Designing an antibody Fv against a putative Se/S carrier protein-like domain

The target is a putative Se/S carrier protein-like domain-containing protein from the Terrabacteria group, possibly just one domain of it: MRAKRPTLVITFPTTTAALSWERQCMERKVPGRLIPVPVTITADCGLAWAMPLAERGRLSEMDGPYSALFEMEL

The starting Fv, with its heavy chain (HC) and light chain (LC) each numbered sequentially: VH: QVQLQESGPGLVKPSETLSLTCAVSGHPITRGSSWGWIRQPPGRGLEWIGSIYYNGYTYTNPSLKSRATISVDTSKNQFSLKLNSVTAADTAVYYCARGDLAKGAFDYWGQGTLVTVSS VL: DIQLTQSPSFLSASVGDRVTIICRASQGIFSYLAWYQQKPGKAPKLLIYAASSLQSGVPSRFSGSGSGTEFTLTISSLQPEDFATYYCQQGSTPEPTFGQGTKVEIK

Structure prediction before any mutation:
């Protein structure tokens, strides 16, 4: 059984926005990855960015667009 | 230190366009921050108008979306608000502010400029 | 859209009092709540972000707590310069909204 971790989940209005967000993170070495949107979240796009909640400060390096910020154990 | 200063006409006639510019000093307009406009009618609360990112993406209060345009000029280190078709209800102190996505908040504000809409 | 309701709307207090202001959100916003102080004729000043993080340069007598839908701003010992109007603001989406404000006046 894997321990769940505090996770920041970011949703997007479009797949293009999600891919743009991933590209920004890769360029700036912001930790995280794209995941399928968790079933408990309603979103316009089926992709979300998951990153450690402890790395929330890295959001100061990011541009939009995005739709919403969620906190959950994953 | 980041400093923001609003400028523009203090009096605007009904049905005309309100135009404001925010000059940013002490920090370049770069990625990772949002640049917002917030207004406050005299004696009343705060209303967010909209925000713009360095890359040109904008978010606008749905109640103002048809009338408000926000733009950025990185070469002048400025961002601007145009609000079309104003009425007396648009009379307010207008603030520009820097938003930080990690904080989810506006951490630096201009001093505010009163704009009165009157014939 | 996320509505924020502050209570009380008005508060009369003396220097040295412990002051508590509550902000309630119409839906869950996790920890994405900020508190501002505004004095007459001045711009709002950020006090607390992320529900409980103190903004640089803000005195430690200010603290914030809460998550989800209910949040609290506390001033542990009210000072003369703390008489002002206080606003909460949610930042869980790129379209922030503000509470209606709480005016703290001298008794």

Every structure and binding outcome here is computed rather than measured.

The first trial pairs HC Y59L with LC S31N. HC Tyr59 rests on target Pro65 and hydrogen-bonds to the Tyr66 backbone, while LC Ser31 bonds to target Arg56 and Glu71. With the starting design as the reference, the pair sharply lowers predicted affinity. Leu59 makes no lasting contact, and Asn31 keeps only the Arg56 bond. Both sites give up polar anchors, so either could be responsible.

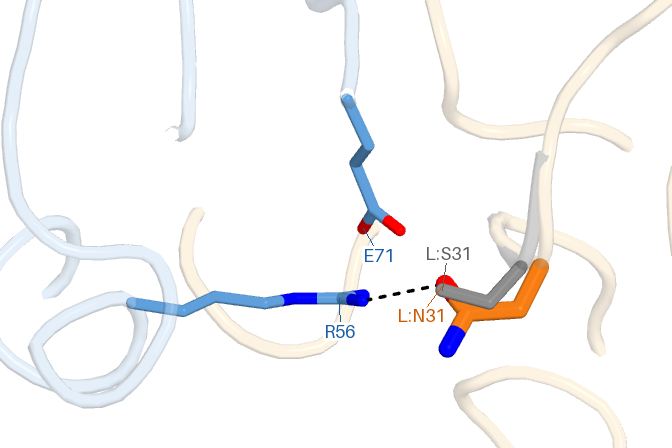
LC S31N beside target Arg56 and Glu71, with the old side chain gray, the new one orange and target residues blue. In every panel, a dashed line is a polar contact in that particular model; the text goes by what most predictions agree on, which may be fewer bonds.

The second trial combines HC S33N, Y59F and K103H. Ser33 grazes target Ser60, Lys103 grazes Arg56, and Tyr59 holds Pro65 and Tyr66. Following these edits, the modelled complex shows severely impaired binding. The Fv docks differently, with Phe59 on target Leu47, His103 on Arg5 and Asn33 unengaged. Losing the tyrosine hydroxyl may contribute, but the edits cannot be separated.

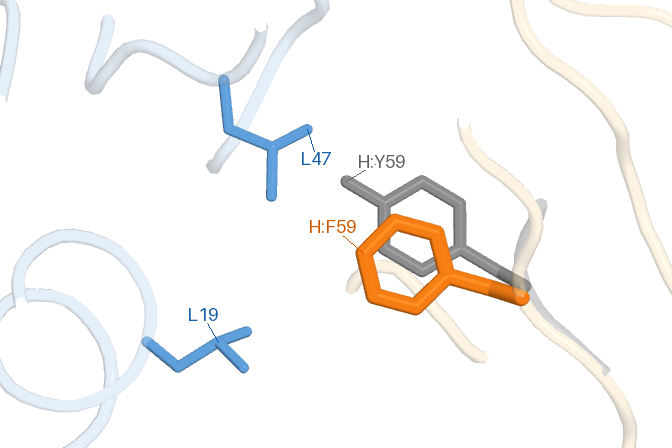
HC Y59F near target Leu19 and Leu47, with the old binder superimposed on the new pose.

Next is LC Y32F. This CDR-L1 tyrosine lies against target Arg56, Leu69 and Glu71, hydrogen-bonding to the glutamate. Swapped into the reference, the edit boosts predicted binding, and it is carried forward. Phe32 gives up the bond but keeps the packing and adds target Leu8. I suspect a purely nonpolar ring suits the two leucines well enough to outweigh the hydroxyl.

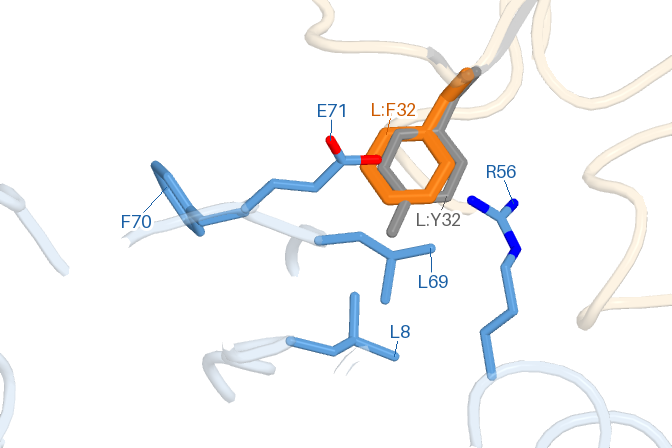
LC Y32F among target Leu8, Arg56, Leu69, Phe70 and Glu71.

HC L101P changes the CDR-H3 leucine that nestles against target Trp21, Leu59 and Tyr66. The model suggests that this leaves affinity lower than the reference's. Pro101 reaches only Leu59, and neighbouring HC Ala102 slips off target Leu59 and Ser60. Proline is probably too short for this hydrophobic patch, and it may also distort the loop.

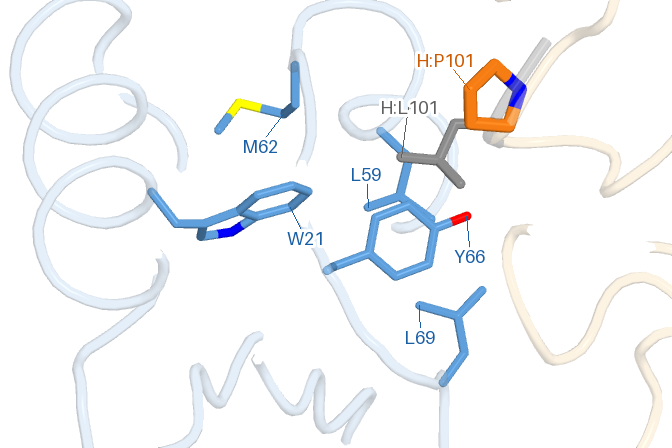
HC L101P with target Trp21, Leu59, Met62, Tyr66 and Leu69.

The fifth trial brings together HC R31N, HC Y59F and LC F30Y. Arg31 lies against target Arg28 despite their like charges, Tyr59 bonds to the Tyr66 backbone, and Phe30 covers Phe70 and Glu71. My read of the prediction is probably a large loss in affinity. Tyr30 keeps the same partners, but Asn31 disengages, and Phe59 touches target Pro65 and Tyr66 without the hydrogen bond. HC Gly32 and Asn55 lose their bonds too. Position 59 is again a suspect, though never edited alone.

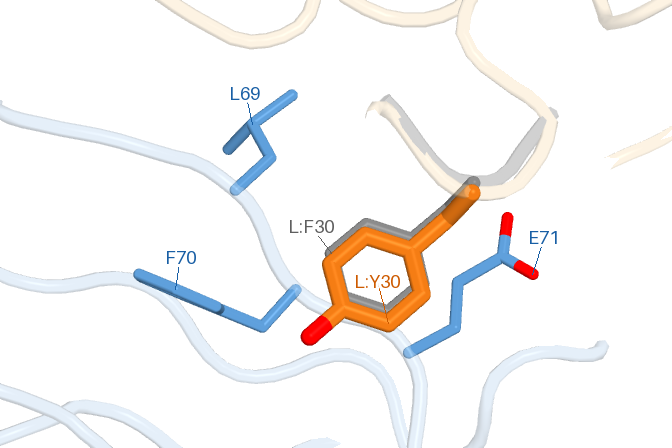
LC F30Y beside target Leu69, Phe70 and Glu71.

Then come HC N55G, LC F32Q and LC A50G. Asn55 touches target Asp63 and bonds to the Gly64 backbone, Phe32 sits among Leu8, Arg56, Leu69 and Glu71, and Ala50 brushes Arg56. Against the reference, the set lowers predicted affinity. Gln32 bonds to target Arg56 and Glu71 but loses Leu8. Gly55 bonds through its backbone to Asp63, and Gly50 makes no stable contact. The new polar bonds apparently fail to repay the lost packing, though the glycines may also loosen their loops.

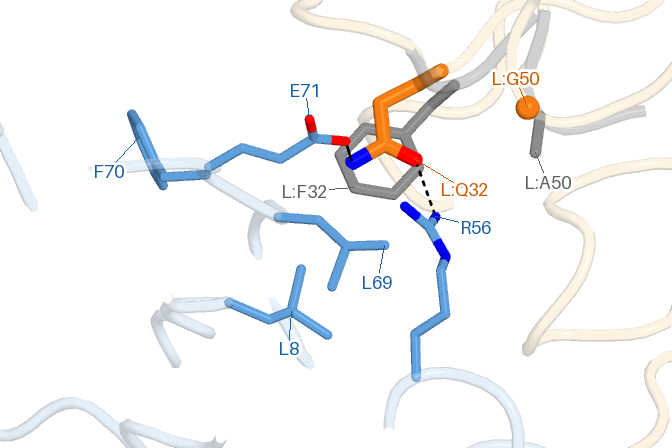
LC F32Q and A50G with target Leu8, Arg56, Leu69, Phe70 and Glu71.

LC F30M replaces the ring lying over target Phe70 and Glu71. Following this edit, the complex shows impaired binding in the model. Met30 touches the same residues, so its contacts offer little explanation, although HC Tyr53 does lose target Gly64. A flat, rigid ring may cover this surface better than a flexible chain.

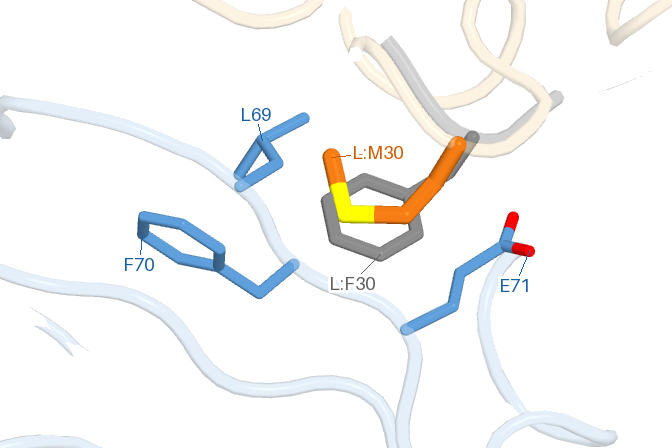
LC F30M next to target Leu69, Phe70 and Glu71.

LC P94L alters the CDR-L3 proline that leans on target Tyr66. Placed in the reference, it is predicted to impair binding severely. Leu94 keeps Tyr66 and even gains a backbone-to-backbone bond with target Ser67. However, HC Gly32 loses its bond to target Asp63, and HC Ala102 comes off Leu59 and Ser60. The bulkier side chain may be shifting the heavy chain out of position.

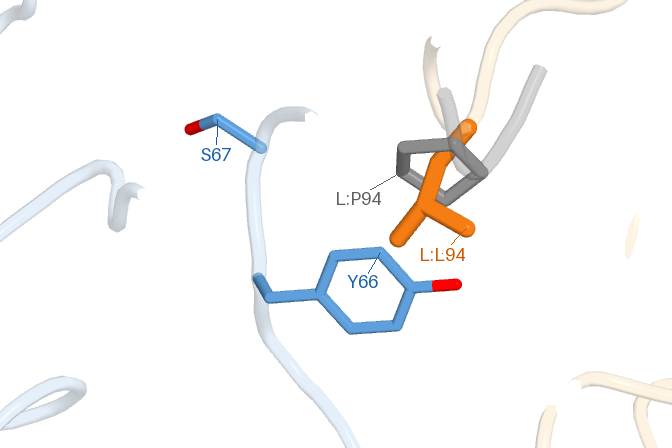
LC P94L beside target Tyr66 and Ser67.

In the ninth trial, HC Y53I replaces a CDR-H2 ring resting on target Asp63 and Gly64. The model suggests that affinity stays about where it was, and the reference stands. Ile53 touches the same residues. HC Asn55 loses its bond to target Gly64, while HC Tyr54 picks up Asp63 and LC Thr93 picks up Ala68. The site seems to accept nonpolar bulk without requiring a ring.

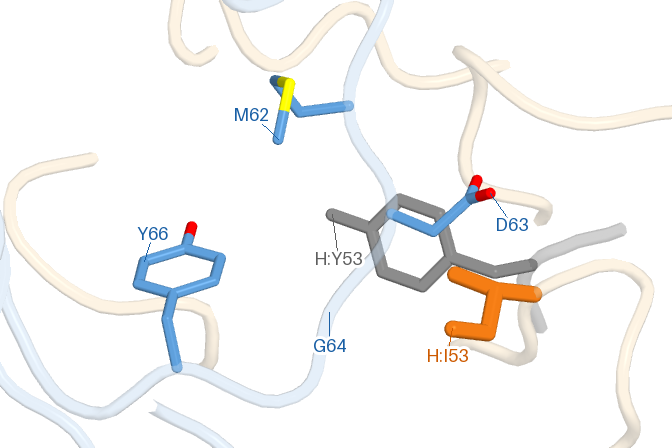
HC Y53I with target Met62, Asp63, Gly64 and Tyr66.

HC Y53F is then tried with LC S92H. Tyr53 still rests on target Asp63 and Gly64, and Ser92 pairs its backbone with that of target Leu69. I read this prediction as a probable gain in affinity, and both edits join the reference. Phe53 keeps the same partners. His92 preserves the backbone pairing, adds a side-chain bond to the Leu69 backbone and lies against target Phe70. That tighter hold on the strand is the likelier cause, though neither edit is isolated.

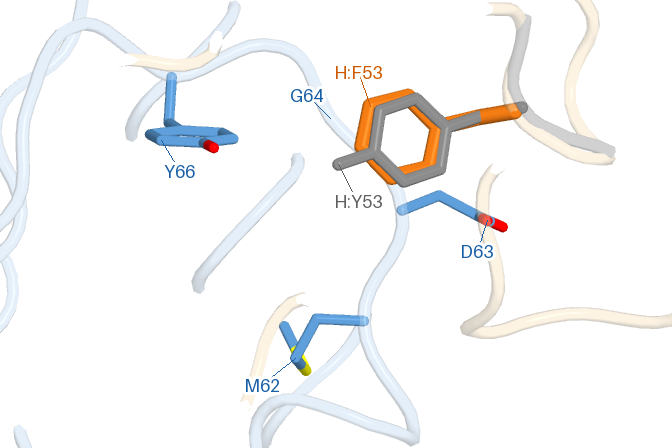
HC Y53F with target Met62, Asp63, Gly64 and Tyr66.

HC D100Y replaces the CDR-H3 aspartate that hydrogen-bonds to Ser60 in a target helix. Relative to the reference, it greatly lowers computed affinity. Tyr100 merely leans on Ser60, HC Ala102 loses target Leu59, and HC Gly32 switches its bond from target Asp63 to Met62. A compact carboxylate is a good acceptor for the serine hydroxyl, whereas a large ring probably crowds the helix.

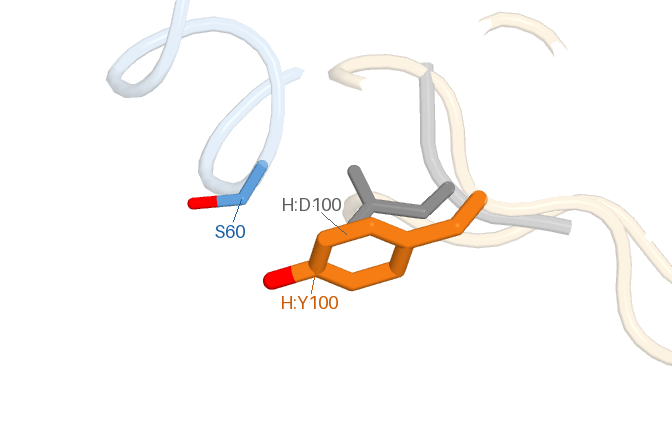
HC D100Y beside target Ser60.

The twelfth trial combines HC G32K with LC H92Y and P94T. Gly32 bonds through its backbone to target Asp63, His92 holds Leu69 and Phe70, and Pro94 touches Tyr66 and Ser67. Following these edits, predicted binding is badly impaired. The model cannot place the Fv reliably, so there are no trustworthy new contacts to explain why. Crowding is conceivable, since these positions all sit close to the target.

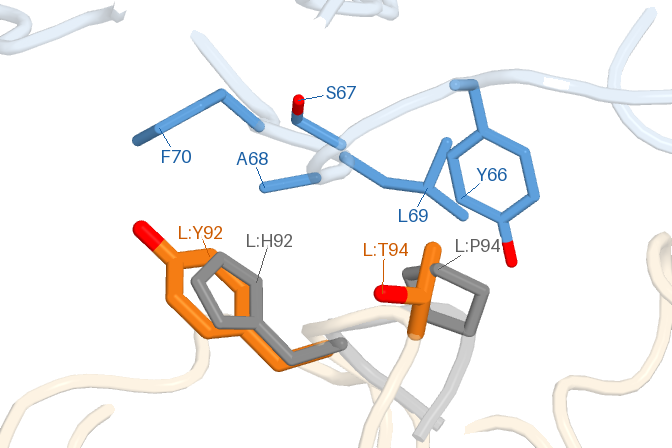
LC H92Y and P94T with target Tyr66, Ser67, Ala68, Leu69 and Phe70.

HC G99M comes next, with LC A50Y and P94A. Gly99 has no regular target partner, Ala50 only skims target Arg56, and Pro94 sits on Tyr66 and Ser67. Introduced into the reference, the edits boost predicted binding, and all three are kept. Tyr50 lies against target Arg56 and bonds to Glu71. Ala94 stays on Tyr66 and makes the same Ser67 backbone bond as leucine did, with far less bulk. Met99 remains off the target, while HC Arg31 gains target Glu61 and Asp63, and HC Gly32 moves its bond to Met62. Both LC edits are plausible contributors, but the credit cannot be divided.

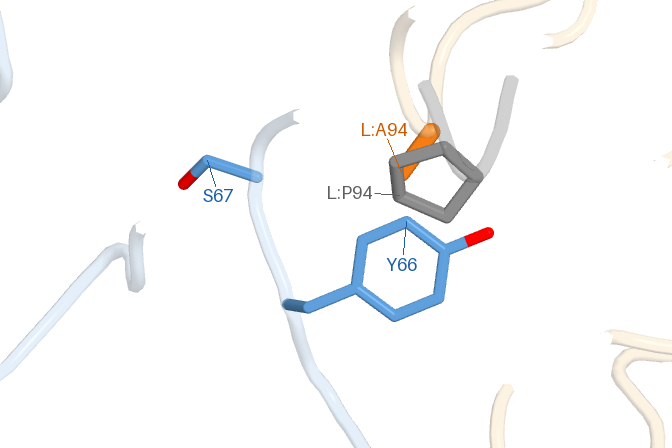
LC P94A beside target Tyr66 and Ser67.

LC F30W enlarges the ring over target Phe70 and Glu71. The model suggests that this leaves affinity essentially unchanged, so Phe30 stays. Trp30 keeps the packing and adds a bond to the Glu71 backbone, with no evident benefit. Taken with the methionine result, this suggests that having a ring matters more than its size.

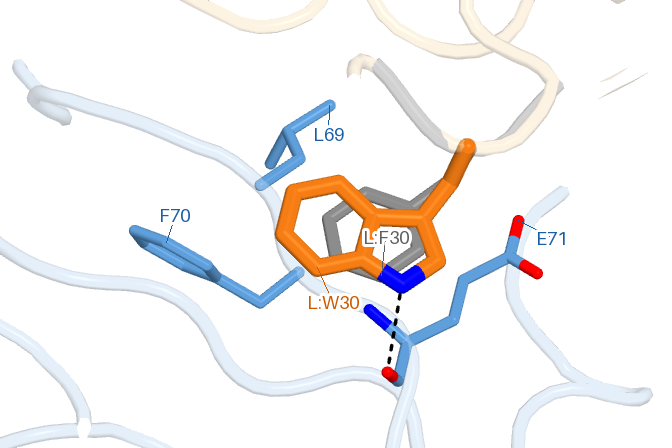
LC F30W next to target Leu69, Phe70 and Glu71.

HC A102T is paired with LC S31D. Ala102 bonds through its backbone to target Arg56 and touches Gly57, while Ser31 now has only a glancing contact with Glu71. My read of the prediction is probably a loss in affinity. Thr102 keeps Gly57 but drops the bond. Asp31 forms a salt bridge with target Arg56, yet sits close to the like-charged Glu71. LC Tyr50 loses its bond to that glutamate, and HC Leu101 leaves target Leu59. Either threonine's branching or the charge repulsion could be responsible.

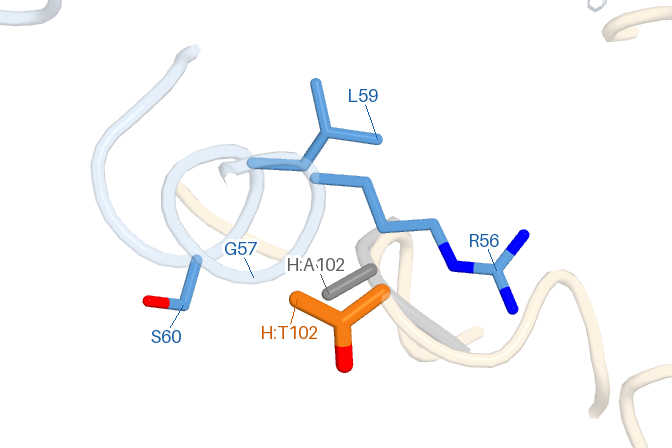
HC A102T with target Arg56, Gly57, Leu59 and Ser60.

The best design overall carries HC Y53F and G99M with LC Y32F, A50Y, S92H and P94A. It is predicted to bind far better than the start, through a confidently modelled interface: VH: QVQLQESGPGLVKPSETLSLTCAVSGHPITRGSSWGWIRQPPGRGLEWIGSIFYNGYTYTNPSLKSRATISVDTSKNQFSLKLNSVTAADTAVYYCARMDLAKGAFDYWGQGTLVTVSS VL: DIQLTQSPSFLSASVGDRVTIICRASQGIFSFLAWYQQKPGKAPKLLIYYASSLQSGVPSRFSGSGSGTEFTLTISSLQPEDFATYYCQQGHTAEPTFGQGTKVEIK

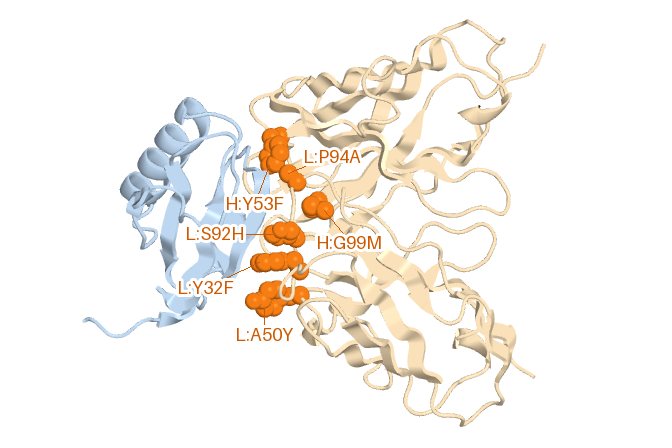
The whole final complex, with the target pale blue, the binder pale orange and the side chains that differ from the start as orange spheres.

The predictions favor a binder that grips both the target helix from Arg56 to Glu61 and the loop and strand running on to Glu71. Along the strand, they favor an aromatic ring at LC 30 over Phe70 and a nonpolar ring at LC 32 against Leu69. With less certainty, since these arrived alongside other edits, they favor LC Tyr50 spanning Arg56 and Glu71, LC His92 bonding to the Leu69 backbone, and a small residue at LC 94 beside Ser67.

On the heavy chain, they favor a small hydrogen-bond acceptor at 100, and leucine at 101 for target Leu59 and Tyr66. Position 53 tolerates different hydrophobic side chains. HC Tyr59 and Ala102 look worth keeping for their bonds to target Tyr66 and Arg56, though neither was edited alone. The edits to avoid are bulk at HC 100 or LC 94, proline at HC 101, loss of the LC 30 ring and, more tentatively, an acid beside target Glu71. On this surface, an added hydrogen bond does not seem to make up for disturbed packing.